A methionine on one of the target's helices sits in the middle of this site, with polar residues alongside it and a short strand nearby. The target is a DUF3168 domain-containing protein, possibly just one domain of it, and the binder is a helical minibinder of 87 residues.

Target sequence: MSAIVYPRMEVLQSLYELTADITPNRFITTRPNAVGEQMEEFLLIRISQSMDEWGNVCQFSTGQIAVFARDVQGGLENTLMLERMQSAVMGIFGKERVINTPIYTAWEPRLLPGGSDSAGFHSLIIQFRLQIK

Starting binder: SMEEYFKEAEENADEEVAKYGVPPEDYEIVEQNADYLIENYGEFITEKDVKTLRKARAAAKKGEVSADILRAMLIFNAALYKKAKRN

This is the structural model for those sequences.
């Protein structure tokens, strides 16, 4: 059986464009290292692509859009910024809570706790289900 | 600006790898998608970027810790940024 190469970059590009009005500071896959940690806020967009036990690429997976905001005074969470960003990210899913394009469907966005890091940011995670068409 | 970020991050890539290493996820992305980026995002990457992407793919396949892998991730992000900005 031949492996099907999914257009991972095209899905990432679509999510990247859909979030453009939220912040210009958007990254794919891994969080920015120390240089990126000097920003006041950013998004991290990730999608997974897995293989079953026979080496076939699974059409169904998950994606995440994490919102990060630099802590305010005293290492406290910037609750206002995080709520604004997560609400905006939830909004890309519309009233139907689904993104449906010719390439993929993303649905069931859920807000998950992110946490704090050693670089002075707190985060929230919007996790969703993903189907590659 | 993101343009300034990309430039500074590329210039500091060696120091960043020395300090933090290479994130495990970057190995898979670079190995699996470098050729796709070269073939489909050509107008958003330079000939130098193509050389970097190919070196990074080889390093990622070997599991080698290399600043070229971080440079490749910057090229990926810059290409996405440039394409999105044009739309």
């Amino acid at each position: 059986m031949s492996a099907i190469v999914y257009p991972r970059m095209e899905v990432l590009q679509s999510l990247y464009e859909l979030t453009a009005d939220i912040t210009p500071n958007r990254f794919i896959t891994t969080r920015p290292n120390a240089v990126g940690e000097q920003m006041e806020e950013f998004l991290l967009i990730r999608i997974s692509q897995s293989m079953d036990e026979w080496g076939n690429v699974c059409q169904f997976s998950t994606g995440q859009i994490a919102v990060f905001a630099r802590d305010v005074q005293g290492g406290l969470e910037n609750t206002l910024m995080l709520e604004r960003m997560q609400s905006a990210v939830m909004g890309i899913f519309g009233k139907e809570r689904v993104i449906n394009t010719p390439i993929y469907t993303a649905w069931e966005p859920r807000l998950l706790p992110g946490g704090s890091d050693s670089a002075g940011f707190h985060s929230l995670i919007i996790q969703f289900r993903l189907q590659i068409k | 600006s993101m343009e300034e970020y990309f430039k500074e991050a590329e210039e500091n890539a060696d120091e960043e790898v020395a300090k933090y290493g290479v994130p495990p996820e970057d190995y898979e992305i670079v190995e699996q998608n470098a050729d796709y980026l070269i073939e489909n995002y050509g107008e958003f990457i330079t000939e130098k970027d193509v050389k970097t992407l190919r070196k990074a793919r080889a390093a990622a396949k070997k599991g080698e810790v290399s600043a070229d892998i971080l440079r490749a991730m910057l090229i990926f992000n810059a290409a996405l940024y440039k394409k999105a900005k044009r739309n």

All structures and effects on binding here are computed, not measured, and may be mistaken. Each design modifies the current lead, which at first is the starting binder.

Problem: Binder E47, in helix 3, makes no lasting contact with the target. Is E47->P likely to make the binder stickier?

Solution: No, binding is likely unchanged, and the current lead stays. The proline also lies away from the target, so there is probably little to gain or lose.

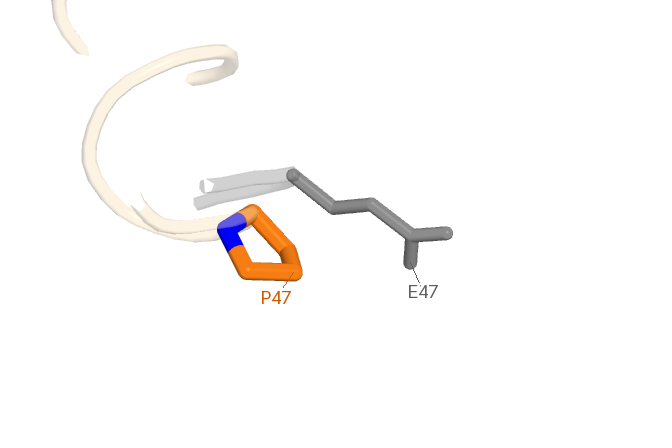
E47->P, with no target residue near enough to draw; in the close-ups, old side chains are gray, new ones orange and target residues blue. The close-ups each come from a single predicted structure, whose polar contacts are dashed; the discussion ignores those that don't recur across predictions.

Problem: Binder Y36, in helix 2, rests against target M9 and E10 and hydrogen-bonds to E10. Binder Y81, in helix 4, touches target Y16. Would swapping in Y36->V and Y81->Q be an upgrade?

Solution: No, the prediction is a large downgrade, and both are dropped. V36 only grazes target I4, V5 and Y6. Q81 still meets target Y16 and adds a hydrogen bond to the backbone of target P24. Valine's short reach is a plausible cause, but the two replacements cannot be separated.

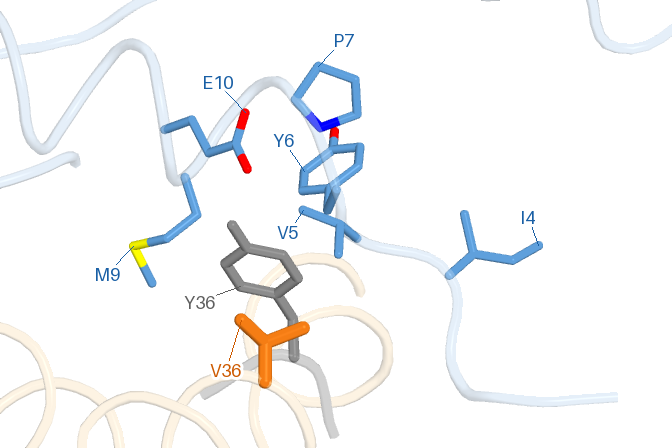
Y36->V, with target I4, V5, Y6, M9 and E10.

Problem: Binder M2, in helix 1, lies against target P24, N25 and F27. Does M2->T leave the target bound more firmly?

Solution: No, less firmly in the prediction, so methionine stays. Threonine merely brushes P24 and N25 and loses F27. It is probably too small and polar to cover this patch.

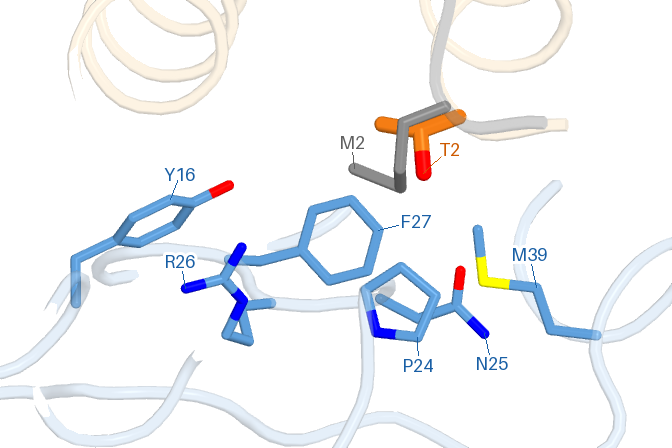
M2->T, with target P24, N25 and F27.

Problem: Binder N77, in helix 4, touches target F27 and hydrogen-bonds to the backbone of target I28. What binding outcome is expected from N77->L?

Solution: Binding is likely much impaired, and asparagine stays. The design has no reliable modelled placement, so its contacts are unknown. Leucine is similar in size but cannot hydrogen-bond through its side chain, which suggests that this strand edge favors a compact polar partner.

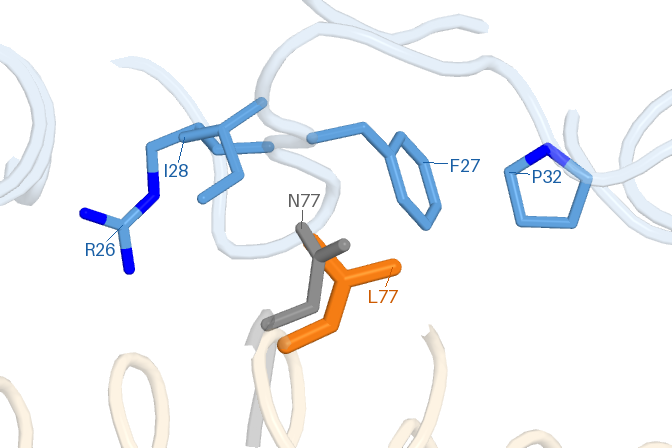
N77->L, with target R26, F27, I28 and P32.

Problem: Binder K83, in helix 4, leans on target Q13. Is K83->E likely to give a stickier binder?

Solution: No, likely a less sticky one, so lysine remains. E83 hydrogen-bonds to Q13 but brings negative charge close to target E17, and binder N87 loses its hydrogen bond to E17. Repulsion probably outweighs the gains, which include a salt bridge between binder E28 and target R8.

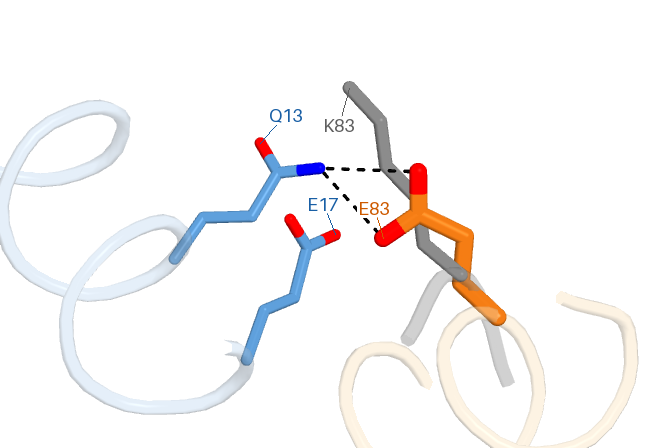
K83->E, with target Q13 and E17.

Problem: Binder A9, in helix 1, just grazes target V35. Suppose someone swaps in A9->L. Is that an upgrade?

Solution: No, it is a steep predicted downgrade and is discarded. Leucine reaches target P32, but binder E16 no longer nestles against target N33, nor binder N77 against target F27. The extra bulk may push neighboring parts of the interface out of place.

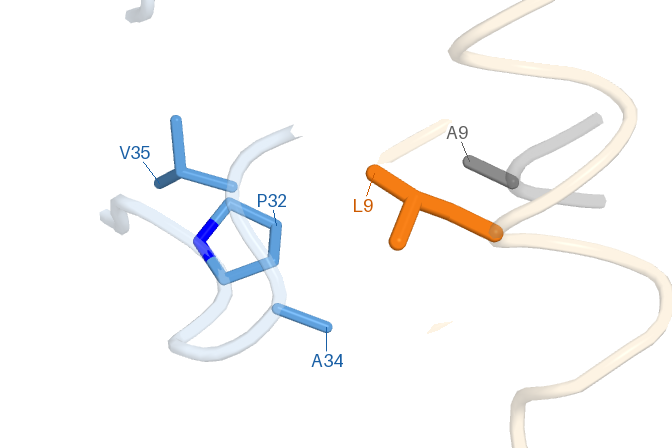
A9->L, with target P32, A34 and V35.

Problem: Binder E25, in helix 2, sits against target T30. Does E25->R hold the target more firmly than the current lead does?

Solution: No, about as firmly in the model, and the replacement is not kept. Arginine touches target T29 instead. Since reversing the charge matters so little, this position seems permissive.

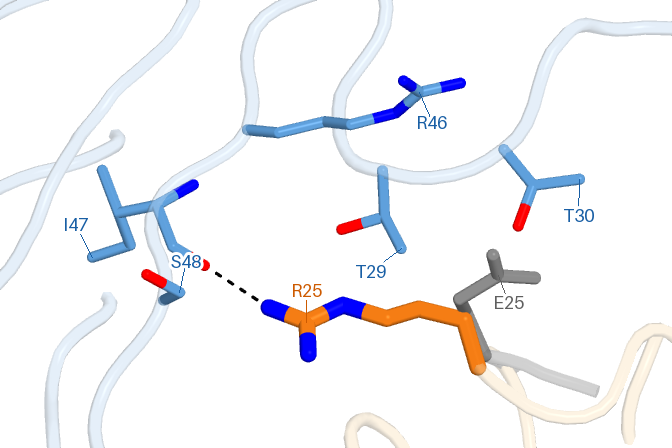
E25->R, with target T29, T30 and R46.

Problem: Binder E16, in helix 1, touches target N33 and hydrogen-bonds to it and to the backbone of target A34. Binder D26, in helix 2, hydrogen-bonds to target T30. How is binding expected to change with E16->Y and D26->E?

Solution: It is likely improved, and this design becomes the current lead. The new tyrosine lies against N33 without the old hydrogen bonds. E26 keeps the bond to T30 and now also presses against it. Binder Y5 gains a hydrogen bond to N33 and contact with A34. A closer fit along this stretch of the target may explain the gain, though neither replacement can be credited alone.

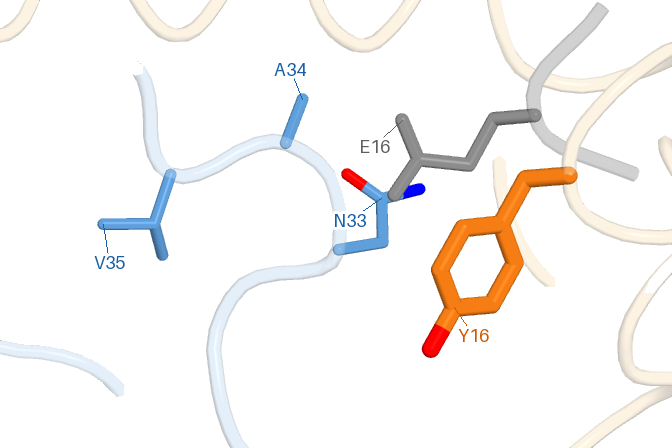
E16->Y, with target N33, A34 and V35.

Problem: In the current lead, binder Y36 touches target Y6 and M9 and hydrogen-bonds to target E10. Binder F76, in helix 4, covers target M9 and I28. Are Y36->F and F76->N likely to make the binder stickier?

Solution: No, likely far less sticky, and neither is retained. Each new side chain touches only M9. Binder Y81 also loses target Y16, and binder N87 its bond to target E17. Removing the tyrosine hydroxyl and putting a polar amide on a greasy patch could both hurt, in unknown shares.

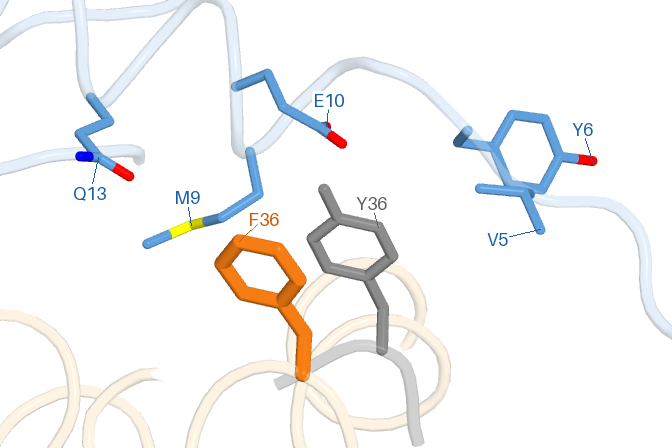
Y36->F, with target Y6, M9 and E10.

Problem: Binder P23, in the loop before helix 2, touches target T30, while binder F76 covers target M9 and I28. Would P23->Y with F76->R be an upgrade?

Solution: No, a major downgrade is predicted, and the current lead stands. The model cannot place this binder with confidence. Arginine may put a charge on a nonpolar surface, but exchanging the rigid loop proline for a bulky ring could also be responsible.

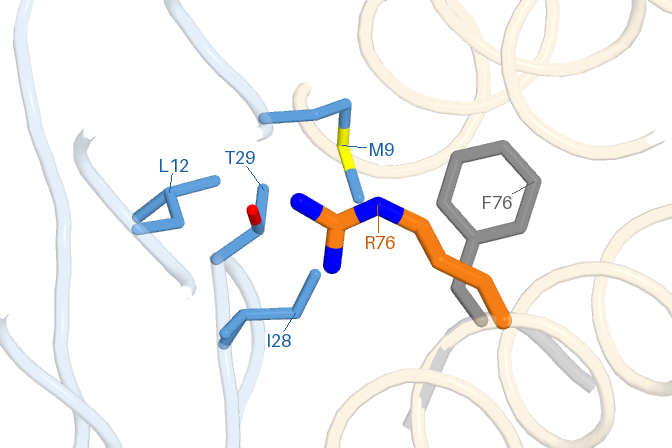
F76->R, with the variant laid onto the earlier design's pose beside target M9, L12, I28 and T29.

Problem: Binder Y36 spans target Y6 and M9 and bonds to target E10. Does Y36->E, on its own, leave the target more firmly bound?

Solution: No, far less firmly by prediction, so tyrosine stays. Glutamate keeps only M9. Binder Y5, P23 and N33 also lose their contacts with target A34, T30 and M9, respectively. This design isolates position 36, and suggests that an acid cannot stand in for a ring whose hydroxyl donates a hydrogen bond to E10.

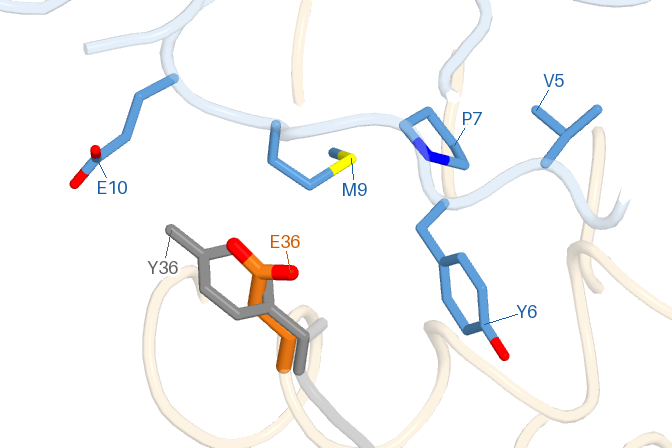
Y36->E, with target Y6, M9 and E10.

Problem: Binder E39, in helix 2, has no persistent target contact. What is the expected effect of E39->P?

Solution: Binding is likely impaired, and the replacement is dropped. Proline makes no lasting contact either. Binder Y41 gains target Q13, but binder Y5 loses its hold on target N33 and A34, and binder F76 loses target I28. Proline lacks the backbone NH that helices rely on, so it may act indirectly by distorting helix 2.

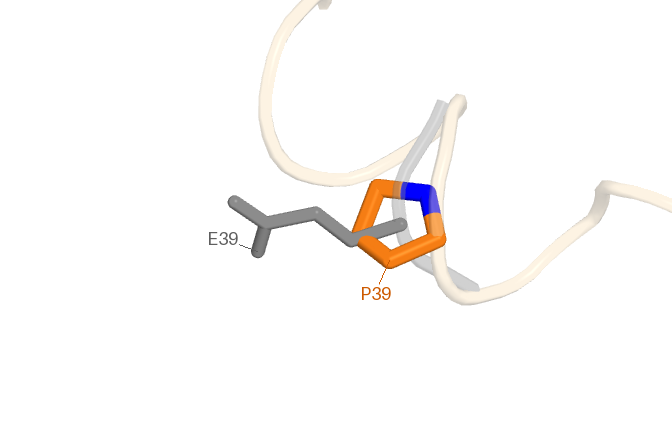
E39->P, with the old binder laid onto the new pose and no target residue near enough to draw.

Problem: Binder I29, in helix 2, touches only target T29 in the current lead. Is I29->F likely to make the binder stickier?

Solution: Yes, likely stickier, and this design becomes the current lead. The ring reaches target R8, M9, L12 and I28 as well as T29, apparently filling a largely nonpolar hollow that isoleucine leaves open. Binder Y16 gains target A34 and binder M73 gains T29. The predicted benefit comes even though binder Y5 loses contacts with target N33 and A34, and binder F76 with I28.

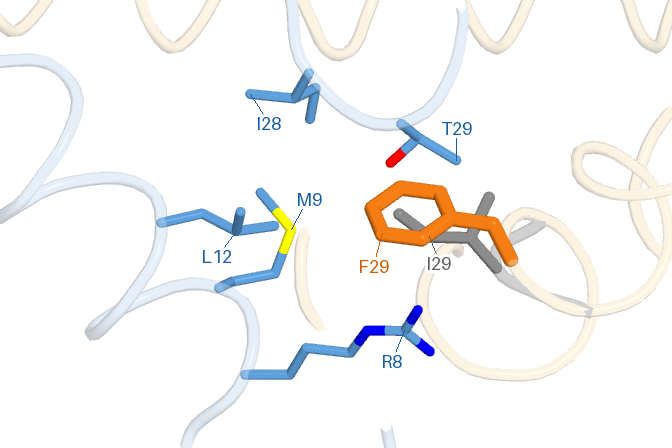
I29->F, with target R8, M9, L12, I28 and T29.

Problem: Binder E25 now forms a salt bridge with target R46 besides touching target T30. Suppose E25->P is swapped in. Is it an upgrade?

Solution: No, the prediction is more of a wash, and glutamate stays. Proline keeps T30 but loses the salt bridge. Binder Y41 gains target M9, and the backbone of binder L80 bonds to target Q13. The salt bridge appears dispensable, and proline is often tolerated near the start of a helix, as here.

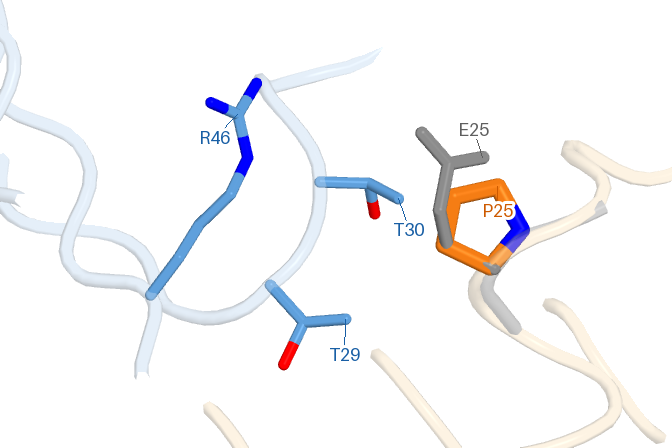
E25->P, with target T29, T30 and R46.

Problem: Binder M2 still rests on target P24, N25 and F27. Does M2->I bind the target more firmly?

Solution: No, just as firmly in the model, so the current lead is unchanged. Isoleucine keeps N25 and F27 but not P24, and binder Y81 loses target Y16. Together with the threonine result, this suggests that a hydrophobic side chain reaching F27 is enough.

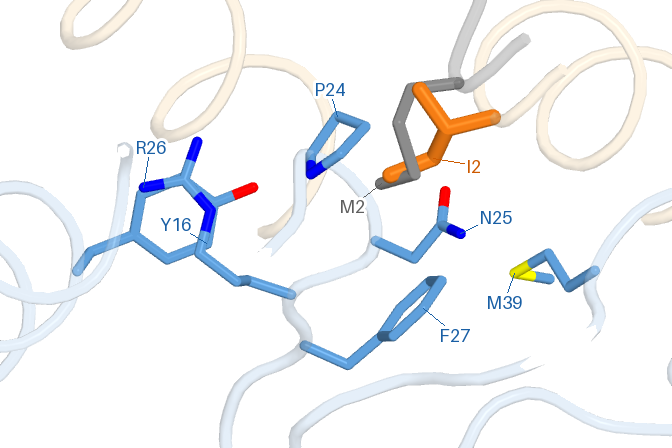
M2->I, with target P24, N25 and F27.

Problem: Binder N77 touches target F27 and bonds to the backbone of target I28. Binder A84, also in helix 4, sits against target Y16. What outcome is expected from N77->Y and A84->Y?

Solution: Binding is likely much impaired, and both are rejected. Y77 touches target F27, I28 and P32 and bonds to the backbones of target I28 and T30, while Y84 still meets target Y16. Binder Y5 and E25 gain target A34 and T29, but binder M2, Y5 and Y16 lose target P24, V35 and A34, respectively. The rich new contacts do not explain the result. Added bulk at either position may unseat helix 1.

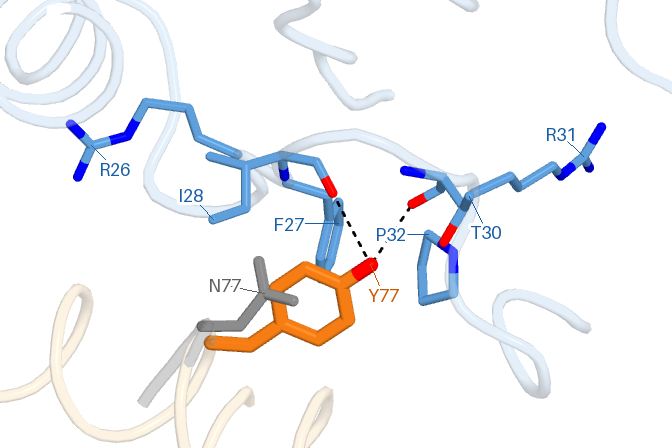
N77->Y, with target F27, I28, T30 and P32.

The best design overall carries E16->Y, D26->E and I29->F. It is predicted to bind far better than the starting binder, and its interface is modelled with confidence.

Final binder: SMEEYFKEAEENADEYVAKYGVPPEEYEFVEQNADYLIENYGEFITEKDVKTLRKARAAAKKGEVSADILRAMLIFNAALYKKAKRN

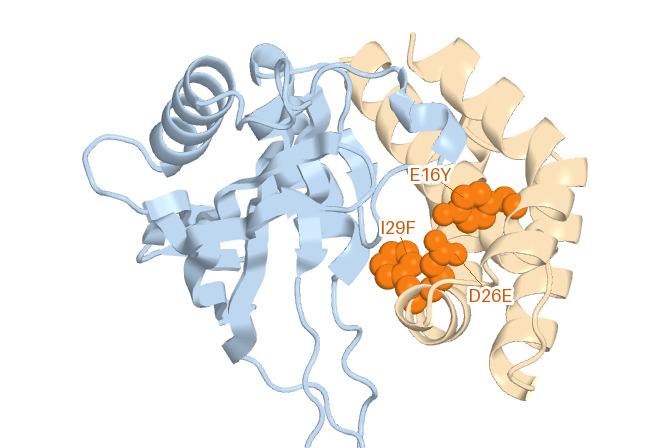
The whole final complex, with the target pale blue, the binder pale orange and the side chains that differ from the start as orange spheres.

The predictions favor nonpolar cover around target M9, L12 and I28, supplied by an aromatic ring at binder position 29 together with binder F76 and L80. They favor tyrosine at binder 36, reaching target M9 and E10, and asparagine at binder 77, facing the backbone of target I28. Target F27 suits methionine or isoleucine at binder 2, with binder Y5 alongside. Binder Y16 and E26 are favored as a pair against target N33, A34 and T30, while binder positions 25 and 47 appear tolerant.

The predictions disfavor an acid at binder 36 or 83, a small polar residue at 2, leucine at 9 or 77, and proline at 39. Polar or charged residues at binder 76 and extra bulk at 77 and 84 also look risky, although these appear only in paired replacements.